# Fitting a minibinder to a Bacteroidota outer membrane protein

The binder covers a largely hydrophobic surface: phenylalanine-rich strands, a polar loop, the chain's C-terminal end and a helix near its N-terminus. This surface belongs to an outer membrane protein beta-barrel domain-containing protein from Bacteroidota.

Target sequence: MKKVLVALTMILGVSFANAQAYSGKDDAKFQIGANFQDNGTGIGVTYDYGMGENFSIGATAGYVLGVDDAIDADFGDRFDLKARFNANLGSVMQLPDNIDVYPGLNLGLKNFGGHLGTRYFFSDGFGLFAEASVPFAKYKTDNLSEAEDLNNQFVFSFGATFNL

Starting binder, with 79 residues and three helices: DNDHHTAKELMELLGMSKEDLKKLLTTLISAFKFIVKINEAVIAANEKSFPKLAANAREGIELTKQQIERQRSILAQVN

A model of the two together, with the target as the first chain:
């Protein structure tokens, strides 16, 4: 057993849940959490749908809440919407069934980027997620204000995930 | 099995000081408290229209509270 999995088991306890973190085609996930980034903290929601054994597609929407008034961000600066594609690699990596790791690509209103996520399920219907996301290419690049660049940042996300 | 030694074993496995482990566990407890609040919001928003999702969130609260107690138990060992 890898040291990381041993440490996780020691911290979270031995999982006896038979939940699959990703069950293949027709797997449906809803998740909601906090987004942490430079110049703001926000809320994100995601819906992912399994299209095959190791592949899912989805959408994520985010809104940046904690922005300094001096940045003068409006709704359009704070809001983001992305379509996304995930490679669900839990089974390929031979992880326990209740854990998935999913690198992916996303295409949103502000940029094209990538993400790396993980889900840990405590039961059939409930678990945690953590994701890191980075923009690869912004659509607007010249002389962006801090407000215009809010959704062009590295983001760490954490929250609850649910099987539907 | 014996929670008396879990903190020591974690520090040895991960190469962490007592201070680092305390910080990790207190951060994790705070994160789980946030997760309880998320699940409460999911219940409030979905109880009537999506009862399965609300039931999953109710179970989520119970499991997350158990995690908080587990993290508190490990934290107590660090001293």
């Amino acid at each position: 057993m890898k040291k990381v999995l041993v440490a996780l088991t020691m911290i979270l306890g031995v999982s006896f849940a038979n939940a699959q973190a990703y069950s293949g085609k027709d797997d449906a996930k809803f998740q909601i959490g906090a987004n942490f980034q430079d110049n703001g903290t926000g809320i994100g929601v995601t819906y992912d749908y399994g299209m095959g054994e190791n592949f899912s597609i989805g959408a994520t929407a985010g809104y940046v809440l904690g922005v300094d008034d001096a940045i003068d961000a409006d709704f359009g600066d704070r809001f983001d919407l992305k379509a996304r594609f995930n490679a669900n690699l839990g089974s390929v990596m031979q992880l326990p069934d209740n854990i998935d790791v999913y690198p992916g690509l996303n295409l949103g209103l502000k940029n094209f980027g990538g993400h790396l996520g993980t889900r840990y399920f405590f039961s059939d219907g409930f678990g945690l997620f953590a994701e890191a996301s980075v923009p690869f290419a912004k659509y607007k690049t010249d002389n962006l204000s801090e407000a215009e660049d809010l959704n062009n940042q590295f983001v760490f996300s954490f929250g609850a995930t649910f099987n539907l | 099995d014996n929670d008396h030694h879990t903190a020591k074993e974690l520090m040895e496995l991960l190469g962490m000081s007592k201070e680092d482990l305390k910080k990790l566990l207190t951060t994790l407890i705070s994160a789980f408290k946030f997760i309880v609040k998320i699940n409460e919001a999911v219940i409030a928003a979905n109880e009537k229209s999506f009862p399965k999702l609300a039931a999953n969130a109710r179970e989520g609260i119970e499991l997350t509270k158990q995690q908080i107690e587990r993290q508190r138990s490990i934290l107590a060992q660090v001293n």

All structures and binding outcomes here are computed, not measured. Each candidate makes replacements in the current lead, the best binder so far.

## Candidate 1

Is binding better, worse or the same with isoleucine in place of Leu10 and leucine in place of Ala57?

Far worse, by prediction. In the lead, Leu10 in helix 1 meets target Ala7, Met10 and Ile11, while Ala57 in helix 3 meets target Phe162. Altered branching or added bulk may fit poorly, but the candidate cannot be placed reliably.

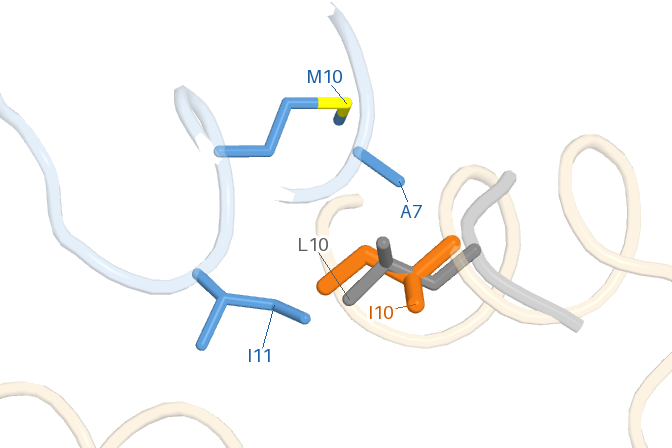
Isoleucine (orange) in place of Leu10 (gray), near target Ala7, Met10 and Ile11 (blue). Throughout, dashed lines are the polar contacts of just the one model drawn; the text follows the consensus of the predictions, so the two can differ.

## Candidate 2

Should I expect binding to change with arginine in place of Leu14, methionine in place of Leu63 and Gln67, and leucine in place of Arg70?

Yes, expect a large decline. In helix 3, Met67 and Leu70 cannot make their predecessors' side-chain hydrogen bonds to the backbone of target residues 10 to 12, and binder Gln71 loses its bond too. In helix 1, Arg14 gives up packing against target Ala7. Any of these losses could contribute.

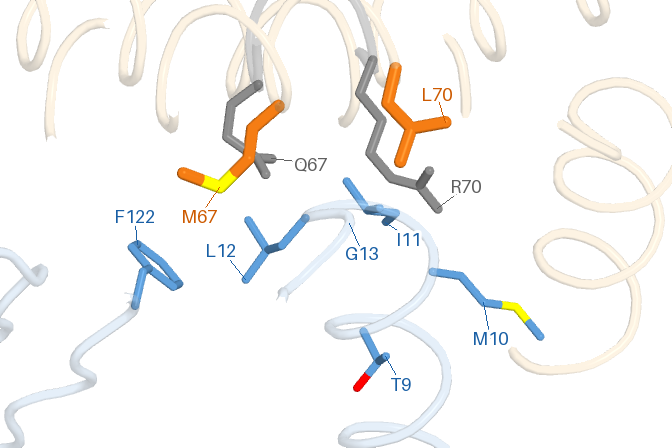
Leucine in place of Arg70 and methionine in place of Gln67, near target Met10, Ile11 and Leu12.

## Candidate 3

Is binding preserved with methionine in place of Leu13 and Ile35, arginine in place of Lys52 and glutamate in place of Gln67?

No, predicted binding falls sharply. Met35 in helix 2 keeps its strand contacts, but binder positions 52, 67 and 71 lose hydrogen bonds to the target backbone, a likelier cause.

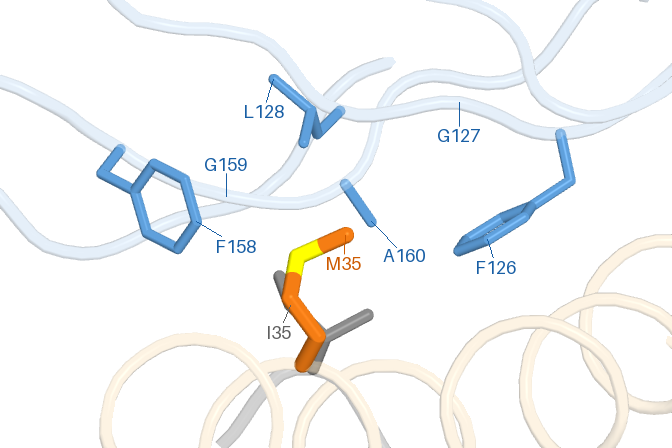
Methionine in place of Ile35, near target Phe126, Leu128 and Phe158.

## Candidate 4

How does binding compare with methionine in place of Glu9 and Leu53, leucine in place of Ile38 and tyrosine in place of Gln67?

It is predicted to be far worse. In the lead, Ile38 in helix 2 touches target Ile32, and Leu53 in helix 3 touches target Phe30 and Phe162. Reshaping them may spoil the fit, though no dependable arrangement emerges to show it.

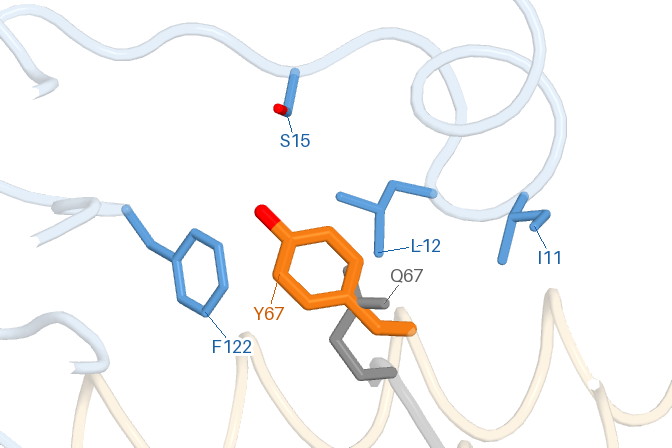
Tyrosine in place of Gln67, near target Leu12 and Phe122.

## Candidate 5

Should I expect a change with histidine in place of Leu13, arginine in place of Asn56, serine in place of Gln67 and leucine in place of Val78?

Yes, a predicted improvement, and all four carry forward. Arg56 in helix 3 retains the hydrogen bond to target Asn163's backbone, and its long, positive side chain adds a salt bridge to target Asp124. That plausibly helps, although no replacement is isolated. Ser67 still bonds to target Leu12, His13 touches less of the target helix, and Leu78 makes no lasting contact.

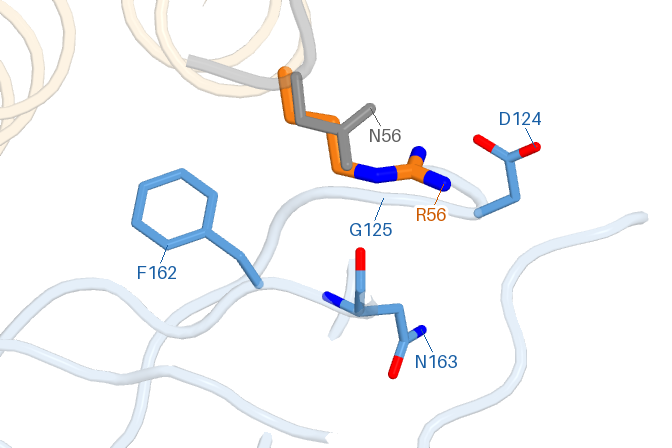
Arginine in place of Asn56, near target Asp124 and Asn163.

## Candidate 6

Is binding preserved with phenylalanine in place of Asn39 and tryptophan in place of Gln71?

No, modelled binding is greatly reduced. Asn39 in helix 2 grazes target Phe126, Ala160 and Phe162, and Gln71 in helix 3 rests on target Ile11. Large rings may not fit there, but the candidate's placement is uncertain.

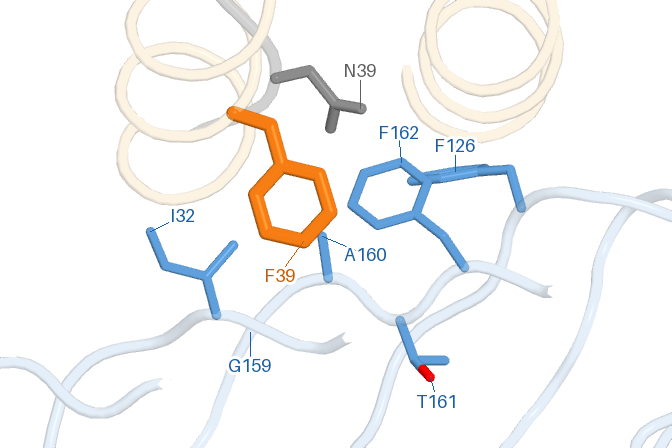
Phenylalanine in place of Asn39, overlaid on the earlier design's pose near target Phe126 and Phe162.

## Candidate 7

Is binding better, worse or the same with alanine in place of Glu9 and histidine in place of Leu14?

About the same, by prediction, so the lead stays. In helix 1, His14 keeps contact with target Ala7 and adds a hydrogen bond to target Lys3's backbone, while Ala9 loses most contact with target Met10. Gains and losses may cancel.

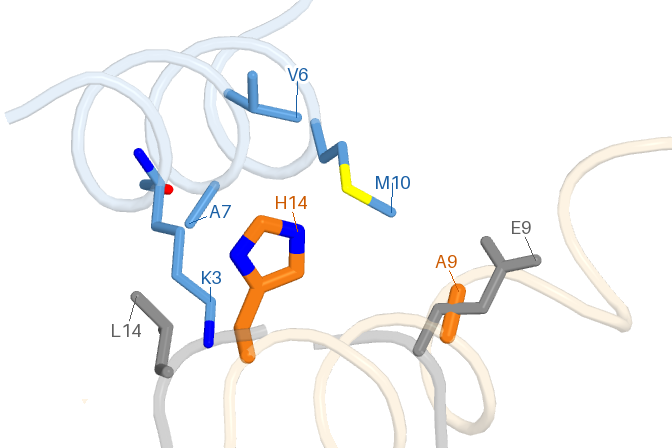
Histidine in place of Leu14 and alanine in place of Glu9, near target Lys3, Ala7 and Met10.

## Candidate 8

Should binding stay intact with glutamate in place of His13, lysine in place of Leu53, and valine in place of Ala57 and Arg70?

No, expect it to be much worse. No trustworthy complex emerges, so the cause is unclear. One possibility is that charged Lys53 is poorly suited to target Phe30 and Phe162, where leucine sits in the lead.

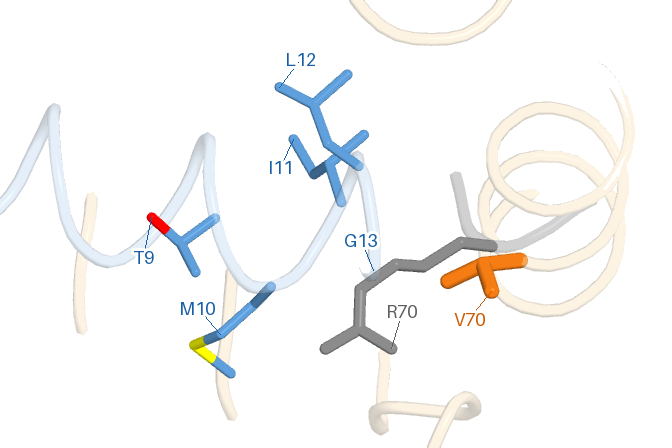
Valine in place of Arg70, near target Met10 and Ile11.

## Candidate 9

Does binding hold with isoleucine in place of Leu10, methionine in place of Leu28, glutamine in place of Asn39 and tyrosine in place of Leu63?

No, computed binding drops steeply, despite added packing from Met28 and Gln39 in helix 2. Tyr63 trades target Phe126 for Ser123, whose hydrogen bond with binder Glu59 disappears, and Ile10 loses target Ala7. These losses may outweigh the gains.

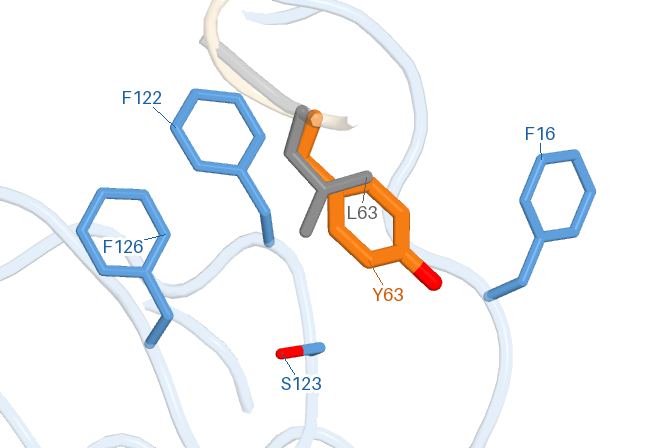
Tyrosine in place of Leu63, near target Phe122, Ser123 and Phe126.

## Candidate 10

How does binding compare with methionine in place of Leu28 and phenylalanine in place of Leu63?

It is predicted to be worse. Met28 gains packing against target Ile11, but Phe63 trades target Phe126 for Ser123, as methionine and tyrosine do. Leucine's compact shape may fit best, although position 63 never changes alone.

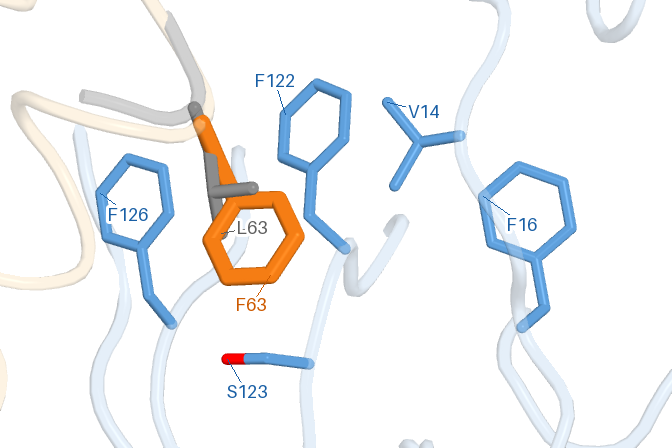
Phenylalanine in place of Leu63, near target Phe122, Ser123 and Phe126.

## Candidate 11

Should I expect a change with aspartate in place of Glu9 and isoleucine in place of Leu24?

No, predicted binding is essentially intact, and the lead stays. Shorter Asp9 only brushes target Met10, and position 24 in helix 2 loses a faint contact with target Ile11. Both contacts seem peripheral.

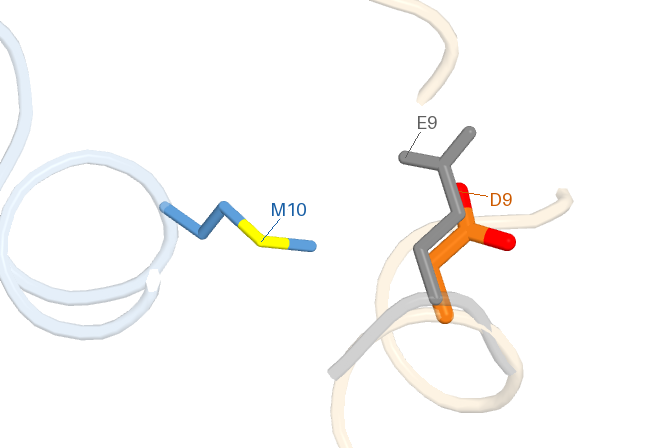
Aspartate in place of Glu9, near target Met10.

## Candidate 12

Is binding preserved with serine in place of Thr64, asparagine in place of Ser67, isoleucine in place of Arg70 and lysine in place of Gln71?

Preserved and improved, by prediction, so these helix 3 replacements carry forward. Asn67 keeps the hydrogen bond to target Leu12's backbone, and Lys71 adds one to target Ile11's. This may offset losing Arg70's bond to target Met10. Position 64 still only grazes target Phe126.

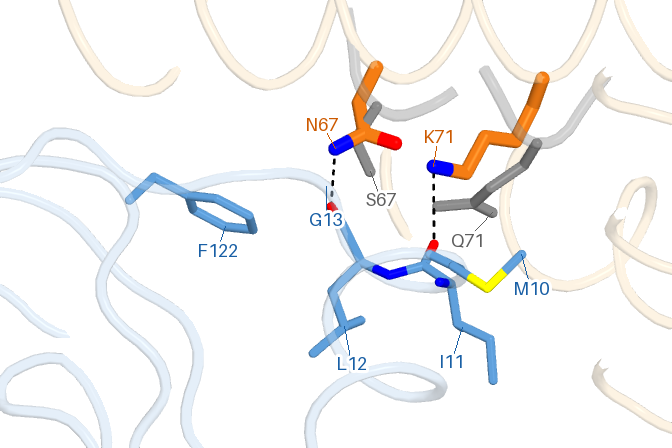
Asparagine in place of Ser67 and lysine in place of Gln71, near target Ile11 and Leu12.

## Candidate 13

Is binding better, worse or the same with lysine in place of Leu53, methionine in place of Arg56, aspartate in place of Glu59 and arginine in place of Ser64?

Far worse in the prediction, which finds no reliable placement. Chemistry suggests two reasons: Met56 cannot form the salt bridge to target Asp124, and Lys53 again puts charge at a hydrophobic contact.

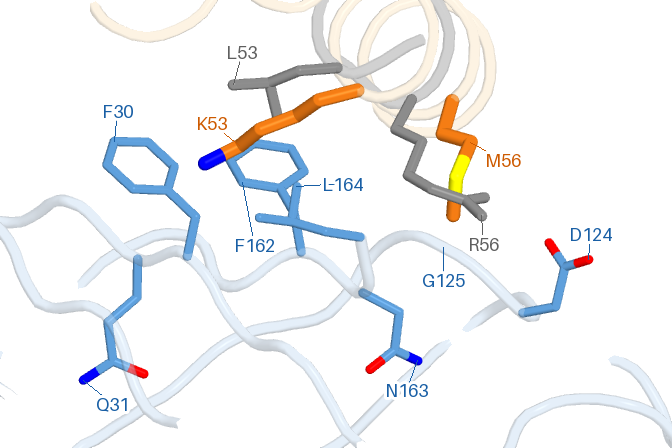
Methionine in place of Arg56 and lysine in place of Leu53, overlaid on the earlier design's pose near target Phe30, Asp124 and Phe162.

## Candidate 14

Should I expect a change with threonine in place of Ile35 and phenylalanine in place of Leu53?

Yes, a large predicted loss. Smaller, polar Thr35 keeps target Leu128 and Phe158 but loses Phe126 and Gly159. Phe53 retains leucine's partners, yet nearby binder Lys52 loses its hydrogen bond and Ala57 its packing, so either replacement could be responsible.

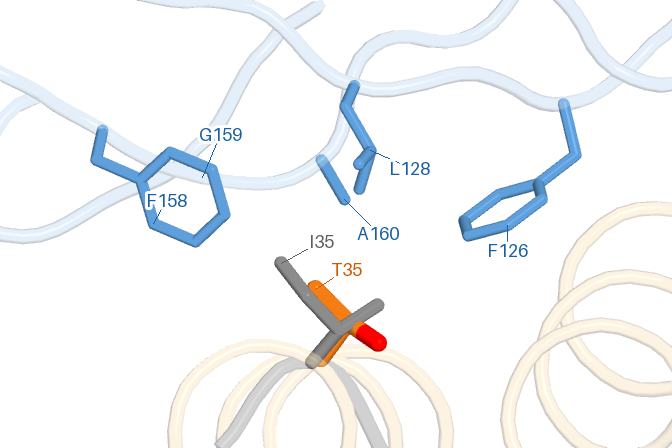
Threonine in place of Ile35, near target Phe126, Leu128 and Phe158.

## Candidate 15

Is binding preserved with methionine in place of Leu10 and leucine in place of Ile61?

Yes, and predicted to improve, so both carry forward. Binder position 10 still touches target Met10, and position 61 in helix 3 remains off the interface. Elsewhere, binder Ile38, Lys52 and Arg56 gain packing against target Ile32, Leu164 and Phe162, respectively. The replaced residues' own contacts do not explain the improvement.

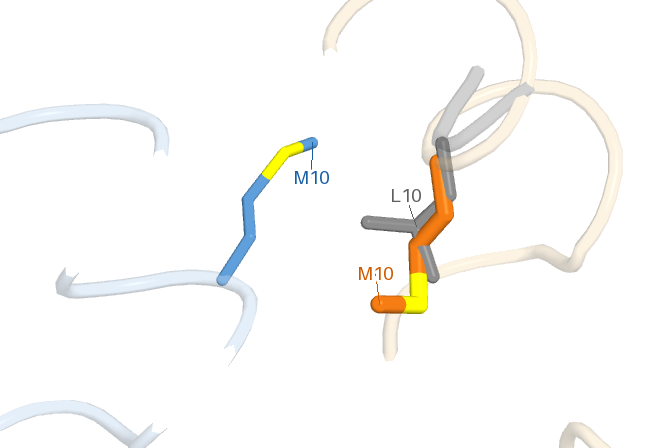
Methionine in place of Leu10, near target Met10.

## Candidate 16

How does binding compare with leucine in place of Ala31, aspartate in place of Phe50, and glutamine in place of Asn67 and Lys71?

It is predicted to be far worse. Leu31 keeps target Phe158 and Gln67 adds packing, but Asp50, in a loop, loses phenylalanine's hydrophobic contact with target Leu164. Position 71's hydrogen bond and Arg56's salt bridge also vanish from the binder, and all three losses may matter.

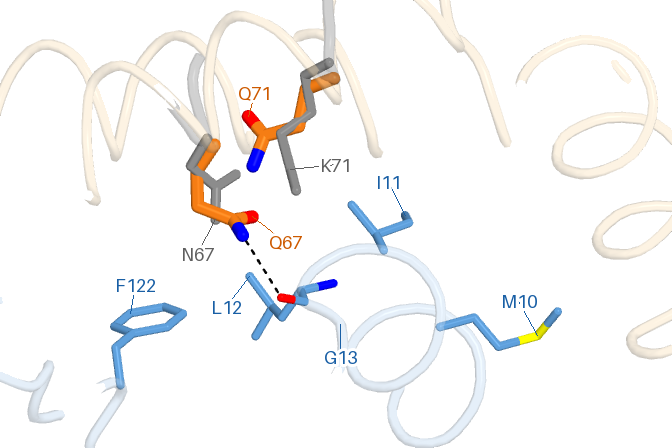
Glutamine in place of Asn67 and Lys71, near target Ile11, Leu12 and Phe122.

## What does this target want from a binder?

Candidate 15 is the best overall, with predicted binding far better than the starting design's. It carries Met10, His13, Arg56, Leu61, Ser64, Asn67, Ile70, Lys71 and Leu78.

Final sequence: DNDHHTAKEMMEHLGMSKEDLKKLLTTLISAFKFIVKINEAVIAANEKSFPKLAARAREGLELSKQNIEIKRSILAQLN

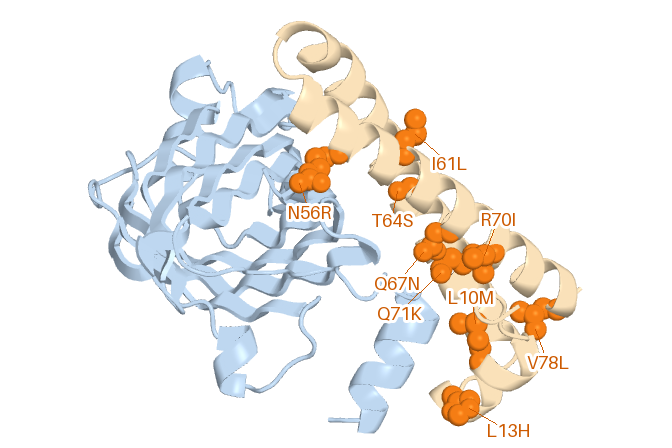
The final complex, with the target pale blue, the binder pale orange and side chains that differ from the start as orange spheres.

Because replacements always come in groups, individual preferences are inferred. The predictions favor a hydrophobic center against the target strands: binder Phe32, Phe34, Ile35, Ile38, Val42, Leu53, Ala57 and Leu63, with Phe50 beside target Leu164.

Around that center, they favor hydrogen bond donors at binder positions 52, 67 and 71 to reach the target backbone, and arginine at 56 to pair with target Asp124. Binder positions 9 and 24 appear more tolerant.

They disfavor candidates that put polarity at binder position 35 or charge at 50 or 53, swap out Leu63, add large rings at 39 and 71, or give up several backbone hydrogen bonds at once.